# Shaping a minibinder against a reverse transcriptase-like protein

The target was a reverse transcriptase-like protein from Aerococcaceae, possibly a single domain of it.

Target sequence: MLKIYIDAAFQSKTRTAGLAIIINDDGQQTPYKIRIEDVYDNHQAEFFALDQVLKLLEVNEQLDETLFIHSDSKIVVQSVQKSYVKEEHYREILKRILMRLEKAPLAFIKWIPEKENRGADQLAKQALHQQGKLMSWIE

The binder began as a 93-residue miniprotein: MTALEKRAEKIKARLEEVIEDIDSKVVVLFASFSSDEEAKKMKDALKEFLEEKQNEDISLSAWLRENEKGKLQLYIEIRKKGEEEEEEEEEEE

Co-folded model of the target and the binder:
């Protein structure tokens, strides 16, 4: 079972975001940081973080693992639960997320409070400010 | 034991792990199936288990929903009762 934590940090003046992914595989924790530009808002950044972790897992042939995804974004969790989001800027990202979750035999998504996601939050801020090693965006 | 029944036992075991580890308000399970009939049978196979696990501290619900390709997927929500009230108080402060 992979325990996954995601978060994003958004800077509105520059429309840039830092994305954080933390994958815990049987006690081994691997962090990933991505910096992106041309982001619509903080919510879109959170959708991008989920999209990117699923792409990463697919590339690594890990979508067949049991996935346990944690997010502090209510809109991301609720949109996935309903398979729908009204906001057009999130709609295509949600489609990609759902397509990859469809390939996963068993996936969980869990909302958690921001205070319980501080590791991912700090990692996202580091990504936004280009601190440390960054992973390239996965197409 | 059928393939469907084996999968149901695996899902129940994972749900028990989630219930024991639940420290937040909402968890959503996705399970994909090769046919709509399998998804419907799985929802029915889990019905008694989900009802048994209901209590004052957690609620469980399950539903079927079509994806963009018109294929049914099973969703299960596990909610820790009372956490919504705590979250609202933090937002006010």
């Amino acid at each position: 079972m992979l325990k996954i934590y995601i978060d994003a940090a958004f800077q509105s003046k520059t429309r840039t975001a830092g994305l954080a992914i933390i994958i815990n595989d049987d006690g081994q924790q691997t962090p990933y940081k991505i910096r992106i530009e041309d982001v619509y808002d903080n919510h879109q950044a959170e959708f991008f973080a989920l999209d990117q972790v699923l792409k990463l897992l697919e590339v690594n042939e890990q979508l067949d693992e049991t996935l346990f995804i944690h997010s502090d974004s209510k809109i991301v969790v609720q949109s996935v639960q309903k398979s729908y989001v009204k906001e057009e800027h999130y709609r295509e990202i949600l489609k990609r997320i759902l397509m990859r979750l469809e390939k996963a035999p068993l996936a969980f998504i869990k909302w958690i409070p921001e205070k319980e996601n501080r590791g991912a939050d700090q990692l996202a801020k580091q990504a936004l400010h280009q601190q440390g090693k960054l992973m390239s965006w996965i197409e | 034991m059928t393939a469907l029944e084996k999968r149901a036992e695996k899902i129940k075991a994972r749900l028990e792990e989630v219930i024991e580890d639940i420290d937040s308000k909402v968890v959503v399970l996705f399970a994909s199936f090769s046919s709509d009939e399998e998804a419907k049978k799985m929802k029915d196979a889990l019905k008694e288990f989900l009802e048994e696990k209901q209590n004052e501290d957690i609620s469980l619900s399950a539903w079927l929903r079509e994806n963009e390709k018109g294929k049914l997927q099973l969703y299960i929500e596990i909610r820790k009762k009372g956490e919504e009230e705590e979250e609202e108080e933090e937002e006010e402060e």

The site centred on the target strand from L106 to W111, flanked by helices carrying Q81 and E102. The binder laid its first strand alongside, with its first helix next to target L106 and F108. All structures and binding effects here came from computation, so they are plausible estimates rather than measurements.

## 1. L15->K

Predicted binding fell sharply with L15->K. In the binder's first helix, L15 had only grazed target F108, yet the mutant could not be docked reliably. A charge may have been costly in these hydrophobic surroundings.

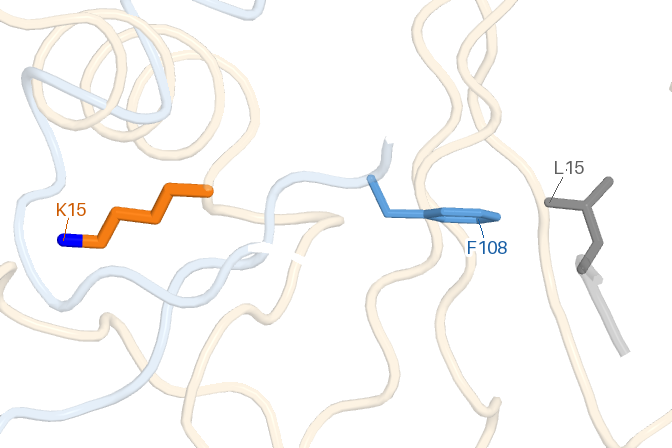
L15->K laid onto the earlier design's pose near F108, with the old side chain gray, the new one orange and target residues blue. In every panel, a dashed line is a polar contact in that particular model; the text follows the consensus of the predictions, so the two can differ.

## 2. S24->G and F30->I

Together, S24->G and F30->I greatly reduced predicted binding, leaving no dependable complex. Binder loop residue S24 had hydrogen-bonded to the backbone of target W111, while strand residue F30 had nestled against target V80, L101, A107 and I109. Either substitution could have been responsible.

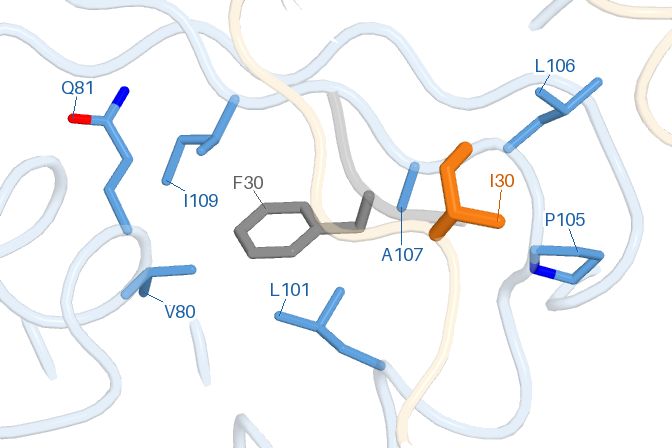
F30->I among target residues including V80, L101, A107 and I109.

## 3. F30->R and K69->R

The mutant carrying F30->R and K69->R improved predicted binding and became the current lead. Binder R30 kept the backbone hydrogen bond to target A107 and still lay against L101, but gave up phenylalanine's other packing. In a binder loop, R69 formed a salt bridge with target E102, which lysine had scarcely reached. That bridge may have offset the lost packing, though neither substitution was tested alone.

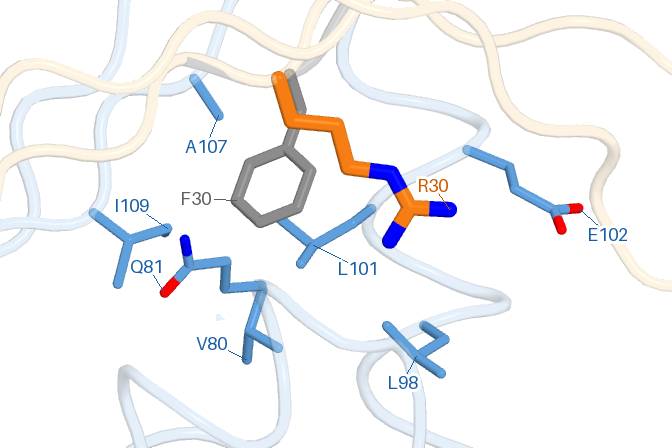
F30->R with target V80, L101, E102, A107 and I109.

## 4. I11->L

I11->L caused a large drop in predicted binding. Binder I11 had rested on target L106 from the first helix, and with leucine the placement became uncertain. Because the two are isomers, shape probably mattered beyond hydrophobicity.

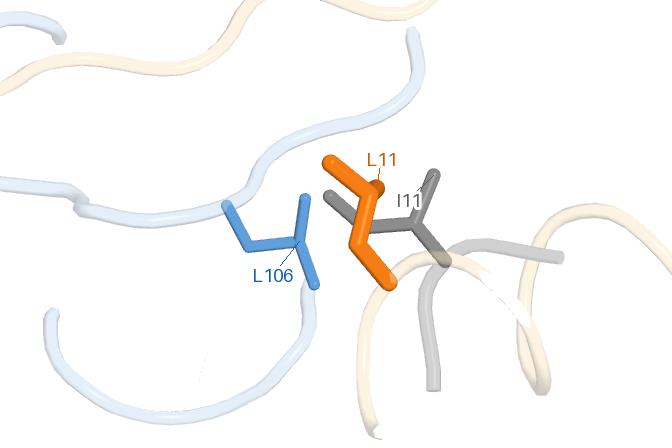
I11->L beside target L106.

## 5. V28->I

Predicted binding improved with V28->I, which was carried into the current lead. Like valine, binder I28 leaned against target Q81 and paired with the backbone of I109. Isoleucine adds a carbon while keeping the β-branching that suits strands, so it may have fitted more snugly, although no new contact explained the gain.

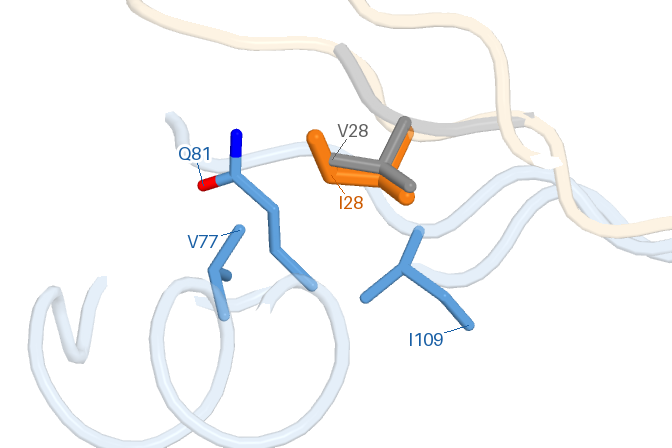
V28->I near target V77, Q81 and I109.

## 6. D23->G and R69->K

Combining D23->G with R69->K reduced predicted binding. Binder loop position 23 made only glancing contacts before and after, whereas the return to lysine at 69 removed the salt bridge to target E102. This supported a role for arginine, but the binder also lost contacts with target W111 from K25 and V26.

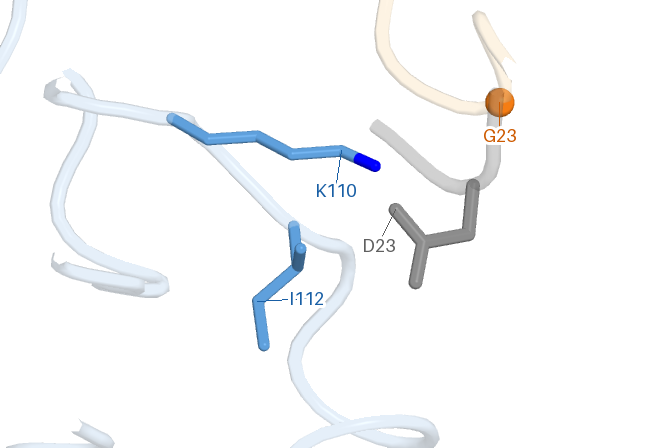
D23->G near target K110 and I112.

## 7. V27->Y and L29->M

Predicted binding declined when V27->Y and L29->M were made together in the binder's first strand. Y27 hydrogen-bonded to target K110 but lost valine's packing against F108, while M29 retained leucine's contacts with target L106 and F108. The new polar contact may have been a poor trade for a hydrophobic one.

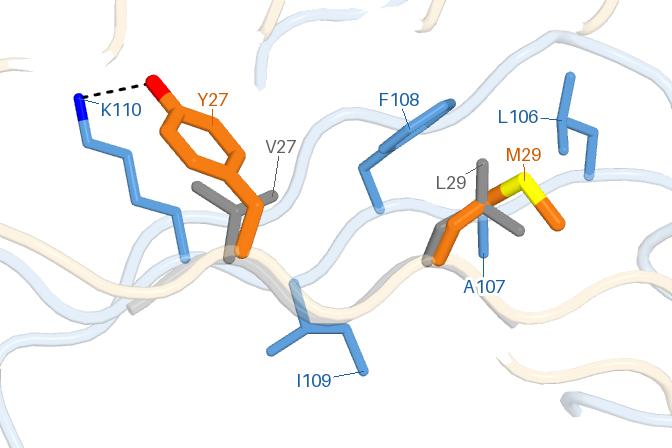
V27->Y and L29->M along the target strand from L106 to K110.

## 8. A31->W and E77->S

A31->W with E77->S reduced predicted binding severely, and no trustworthy arrangement emerged. Binder A31 had just brushed target P105 and L106, and E77, in the third strand, had hydrogen-bonded to target Q81. Crowding by tryptophan and loss of that bond were both plausible causes.

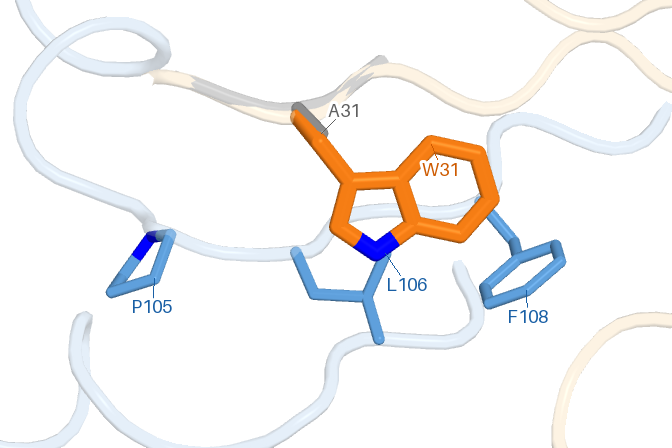
A31->W laid onto the earlier design's pose, beside target P105, L106 and F108.

## 9. L15->I

L15->I left predicted binding far below that of the current lead. Leucine's light touch on target F108 gave way to an unresolved complex. Isoleucine is equally hydrophobic, so charge alone could not explain this binder position's sensitivity.

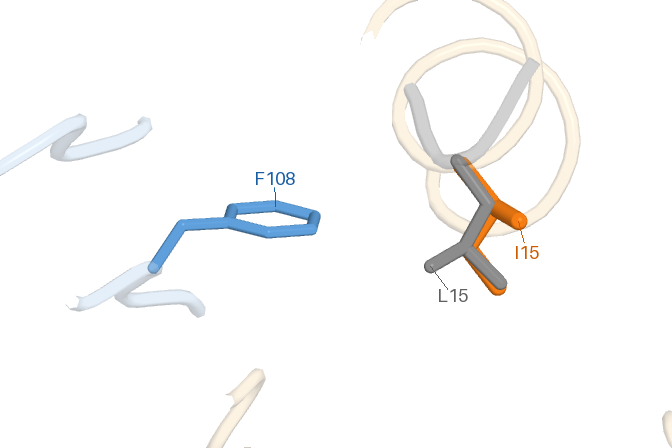
L15->I near target F108.

## 10. L15->Y

Predicted binding was greatly reduced by L15->Y. This mutant did dock, with tyrosine still only skimming target F108, but binder K25 and V26 lost their backbone hydrogen bonds to target W111. Taken with the lysine and isoleucine results, this suggested that leucine's particular shape helped seat the binder's helix against its own sheet.

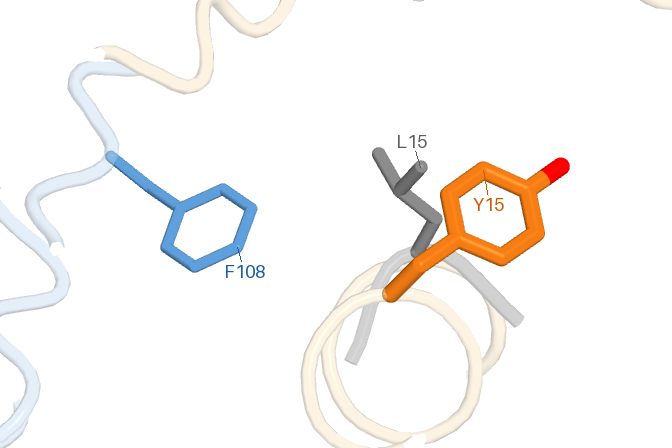
L15->Y near target F108.

## 11. V27->Y and E88->D

The pair V27->Y and E88->D brought a steep fall in predicted binding, with no reliable docking. Binder V27 had lain against target F108 and K110, and E88, in the third helix, against target K74. Their contributions could not be separated here.

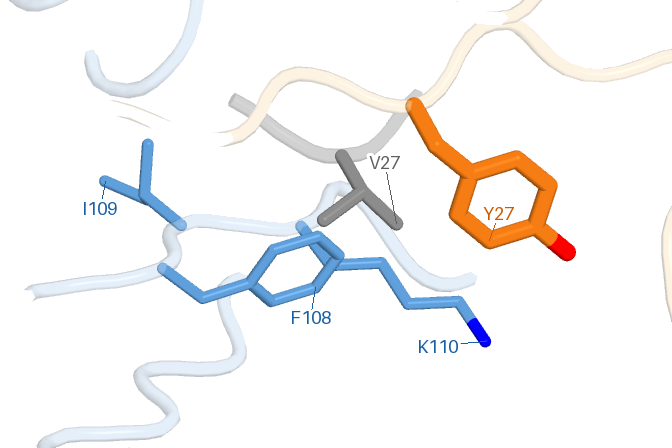
V27->Y with target F108, I109 and K110.

## 12. K25->N and E88->D

With K25->N and E88->D, predicted binding was reduced. Binder N25 still touched target W111 but lacked lysine's backbone hydrogen bond to it and its contact with P113. The shorter D88 no longer held steadily to target K74. Either loss might have loosened the interface margins.

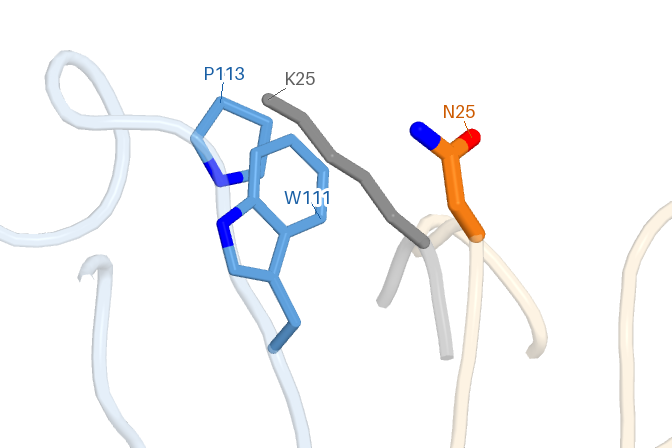
K25->N beside target W111 and P113.

## 13. A31->E

A31->E cut predicted binding heavily, and the binder's position became indeterminate. Alanine had sat at the end of the first strand, close to target P105 and L106. Like the earlier tryptophan, glutamate may have been too large, and its charge would suit those nonpolar neighbours poorly.

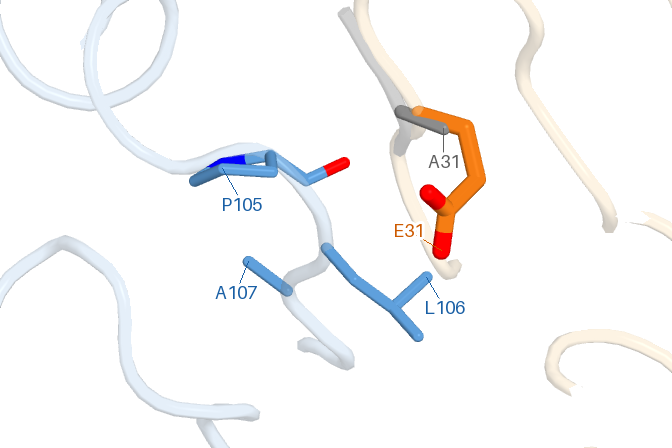
A31->E laid onto the earlier design's pose, beside target P105, L106 and A107.

## 14. I28->L and L29->I

Exchanging neighbours through I28->L and L29->I reduced predicted binding. Binder L28 kept its contacts with target Q81 and I109 and also reached V80, but I29 lost target L106, retaining only F108. Branching near the backbone may have limited its reach, though position 28 could share the responsibility.

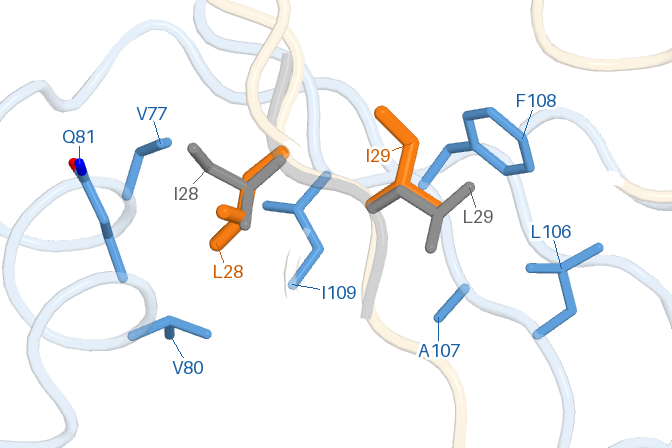
I28->L and L29->I with target residues including V80, Q81, L106 and F108.

## 15. V27->Y

On its own, V27->Y greatly reduced predicted binding and gave no credible complex. The substitution was thus unfavorable without any accompanying change. Compact valine probably fitted against target F108 and K110 better than a bulky ring, although the contacts did not explain why tyrosine had fared less badly alongside M29.

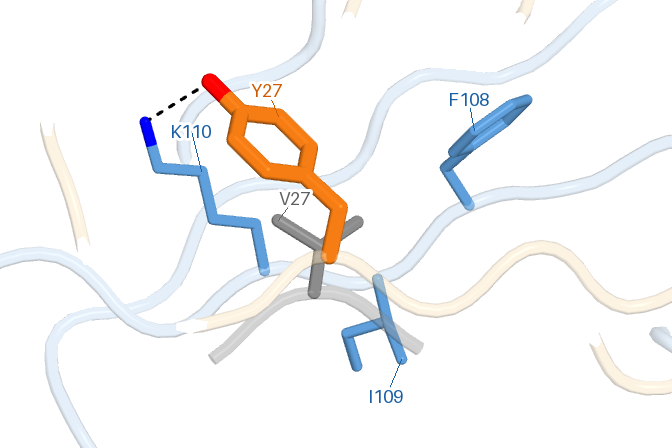
V27->Y beside target F108, I109 and K110.

## 16. D23->Q

Predicted binding dropped steeply after D23->Q, and the docking became uncertain. Binder D23 had made only faint contact with target K110, I112 and P113, too little to explain the result. Aspartate may have shaped the loop or offered a useful charge near K110.

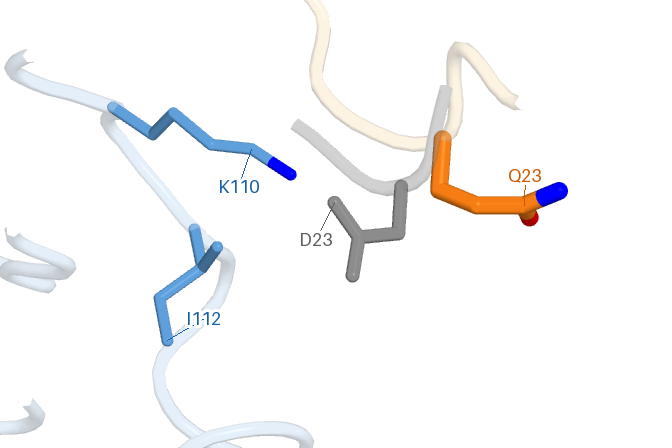
D23->Q near target K110 and I112.

## 17. K25->G and L29->M

K25->G with L29->M greatly improved predicted binding, making this mutant the current lead. Binder G25 only grazed target K110, and both it and V26 let go of target W111. M29 kept the contacts with target L106 and F108, while binder R14 gained a hydrogen bond to target T66 and packing against T66 and L106. A more flexible loop and an adaptable methionine may have let the helix settle closer, but neither substitution was isolated.

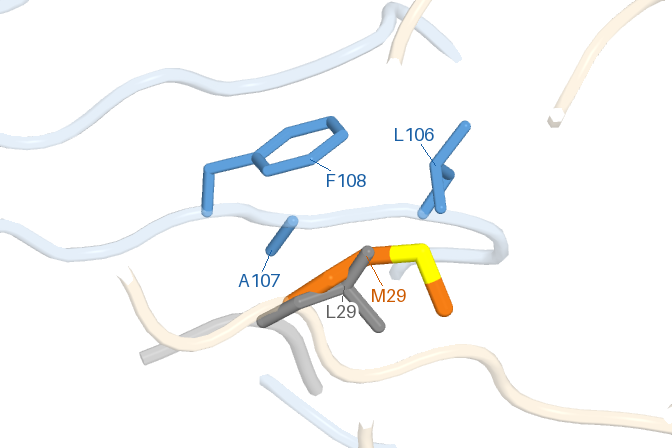
L29->M against target L106, A107 and F108.

## 18. V18->A and E68->D

The combination of V18->A and E68->D reduced predicted binding. In the binder's first helix, V18 had touched target M1, F68 and F108, whereas alanine reached only F68. Binder R14 also lost target T66 and L106. Binder loop position 68 stayed marginal near target K95, so thinner helix packing was the likelier, though unproven, cause.

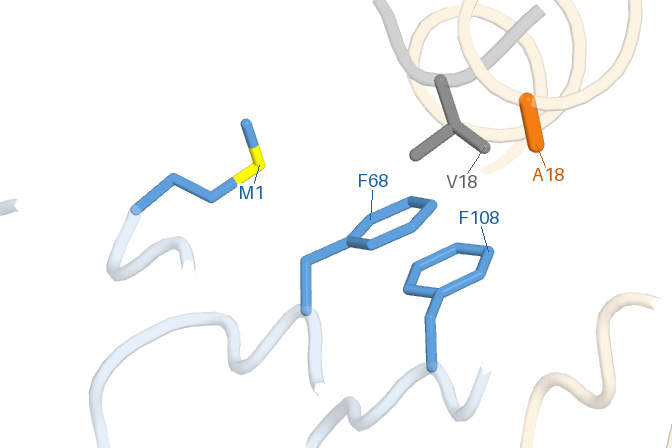
V18->A with target M1, F68 and F108.

## What the predictions favor

The best design was mutant 17, carrying K25->G, V28->I, L29->M, F30->R and K69->R. Its interface was modelled with confidence, and its predicted binding was greatly improved over the start.

Final sequence: MTALEKRAEKIKARLEEVIEDIDSGVVIMRASFSSDEEAKKMKDALKEFLEEKQNEDISLSAWLRENERGKLQLYIEIRKKGEEEEEEEEEEE

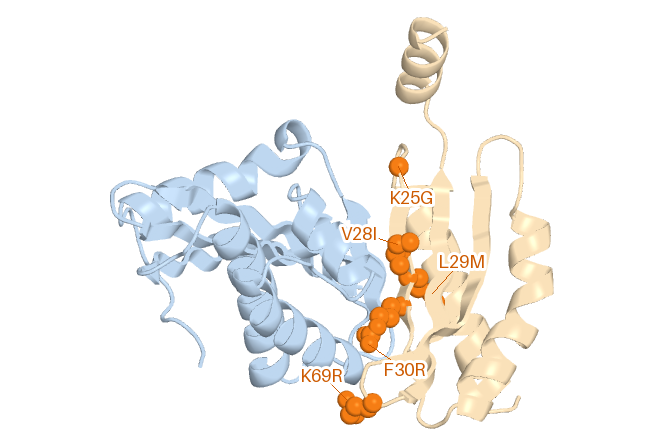
The whole final complex, with the target pale blue, the binder pale orange and side chains that differ from the start as orange spheres.

The predictions favored a binder strand paired with the target's, through backbone hydrogen bonds from binder I28 to target I109, R30 to A107 and S32 to P105. Isoleucine was preferred to valine at 28, beside target Q81.

The hydrophobic patch of target F68, L106 and F108 called for closely fitted aliphatic side chains: binder I11, L15, V18 and V27, joined by M29. Around it, binder arginines supplied polar contacts, with R14 reaching target T66, R65 reaching Q81 and S83, and R69 bridging to E102. Glycine at binder 25 suited the design when paired with M29, and contact with target W111 proved dispensable.

The predictions argued against enlarging binder V27 or A31, replacing L15 or D23, and assuming that leucine and isoleucine were interchangeable. Even residues that scarcely met the target could need a particular side chain.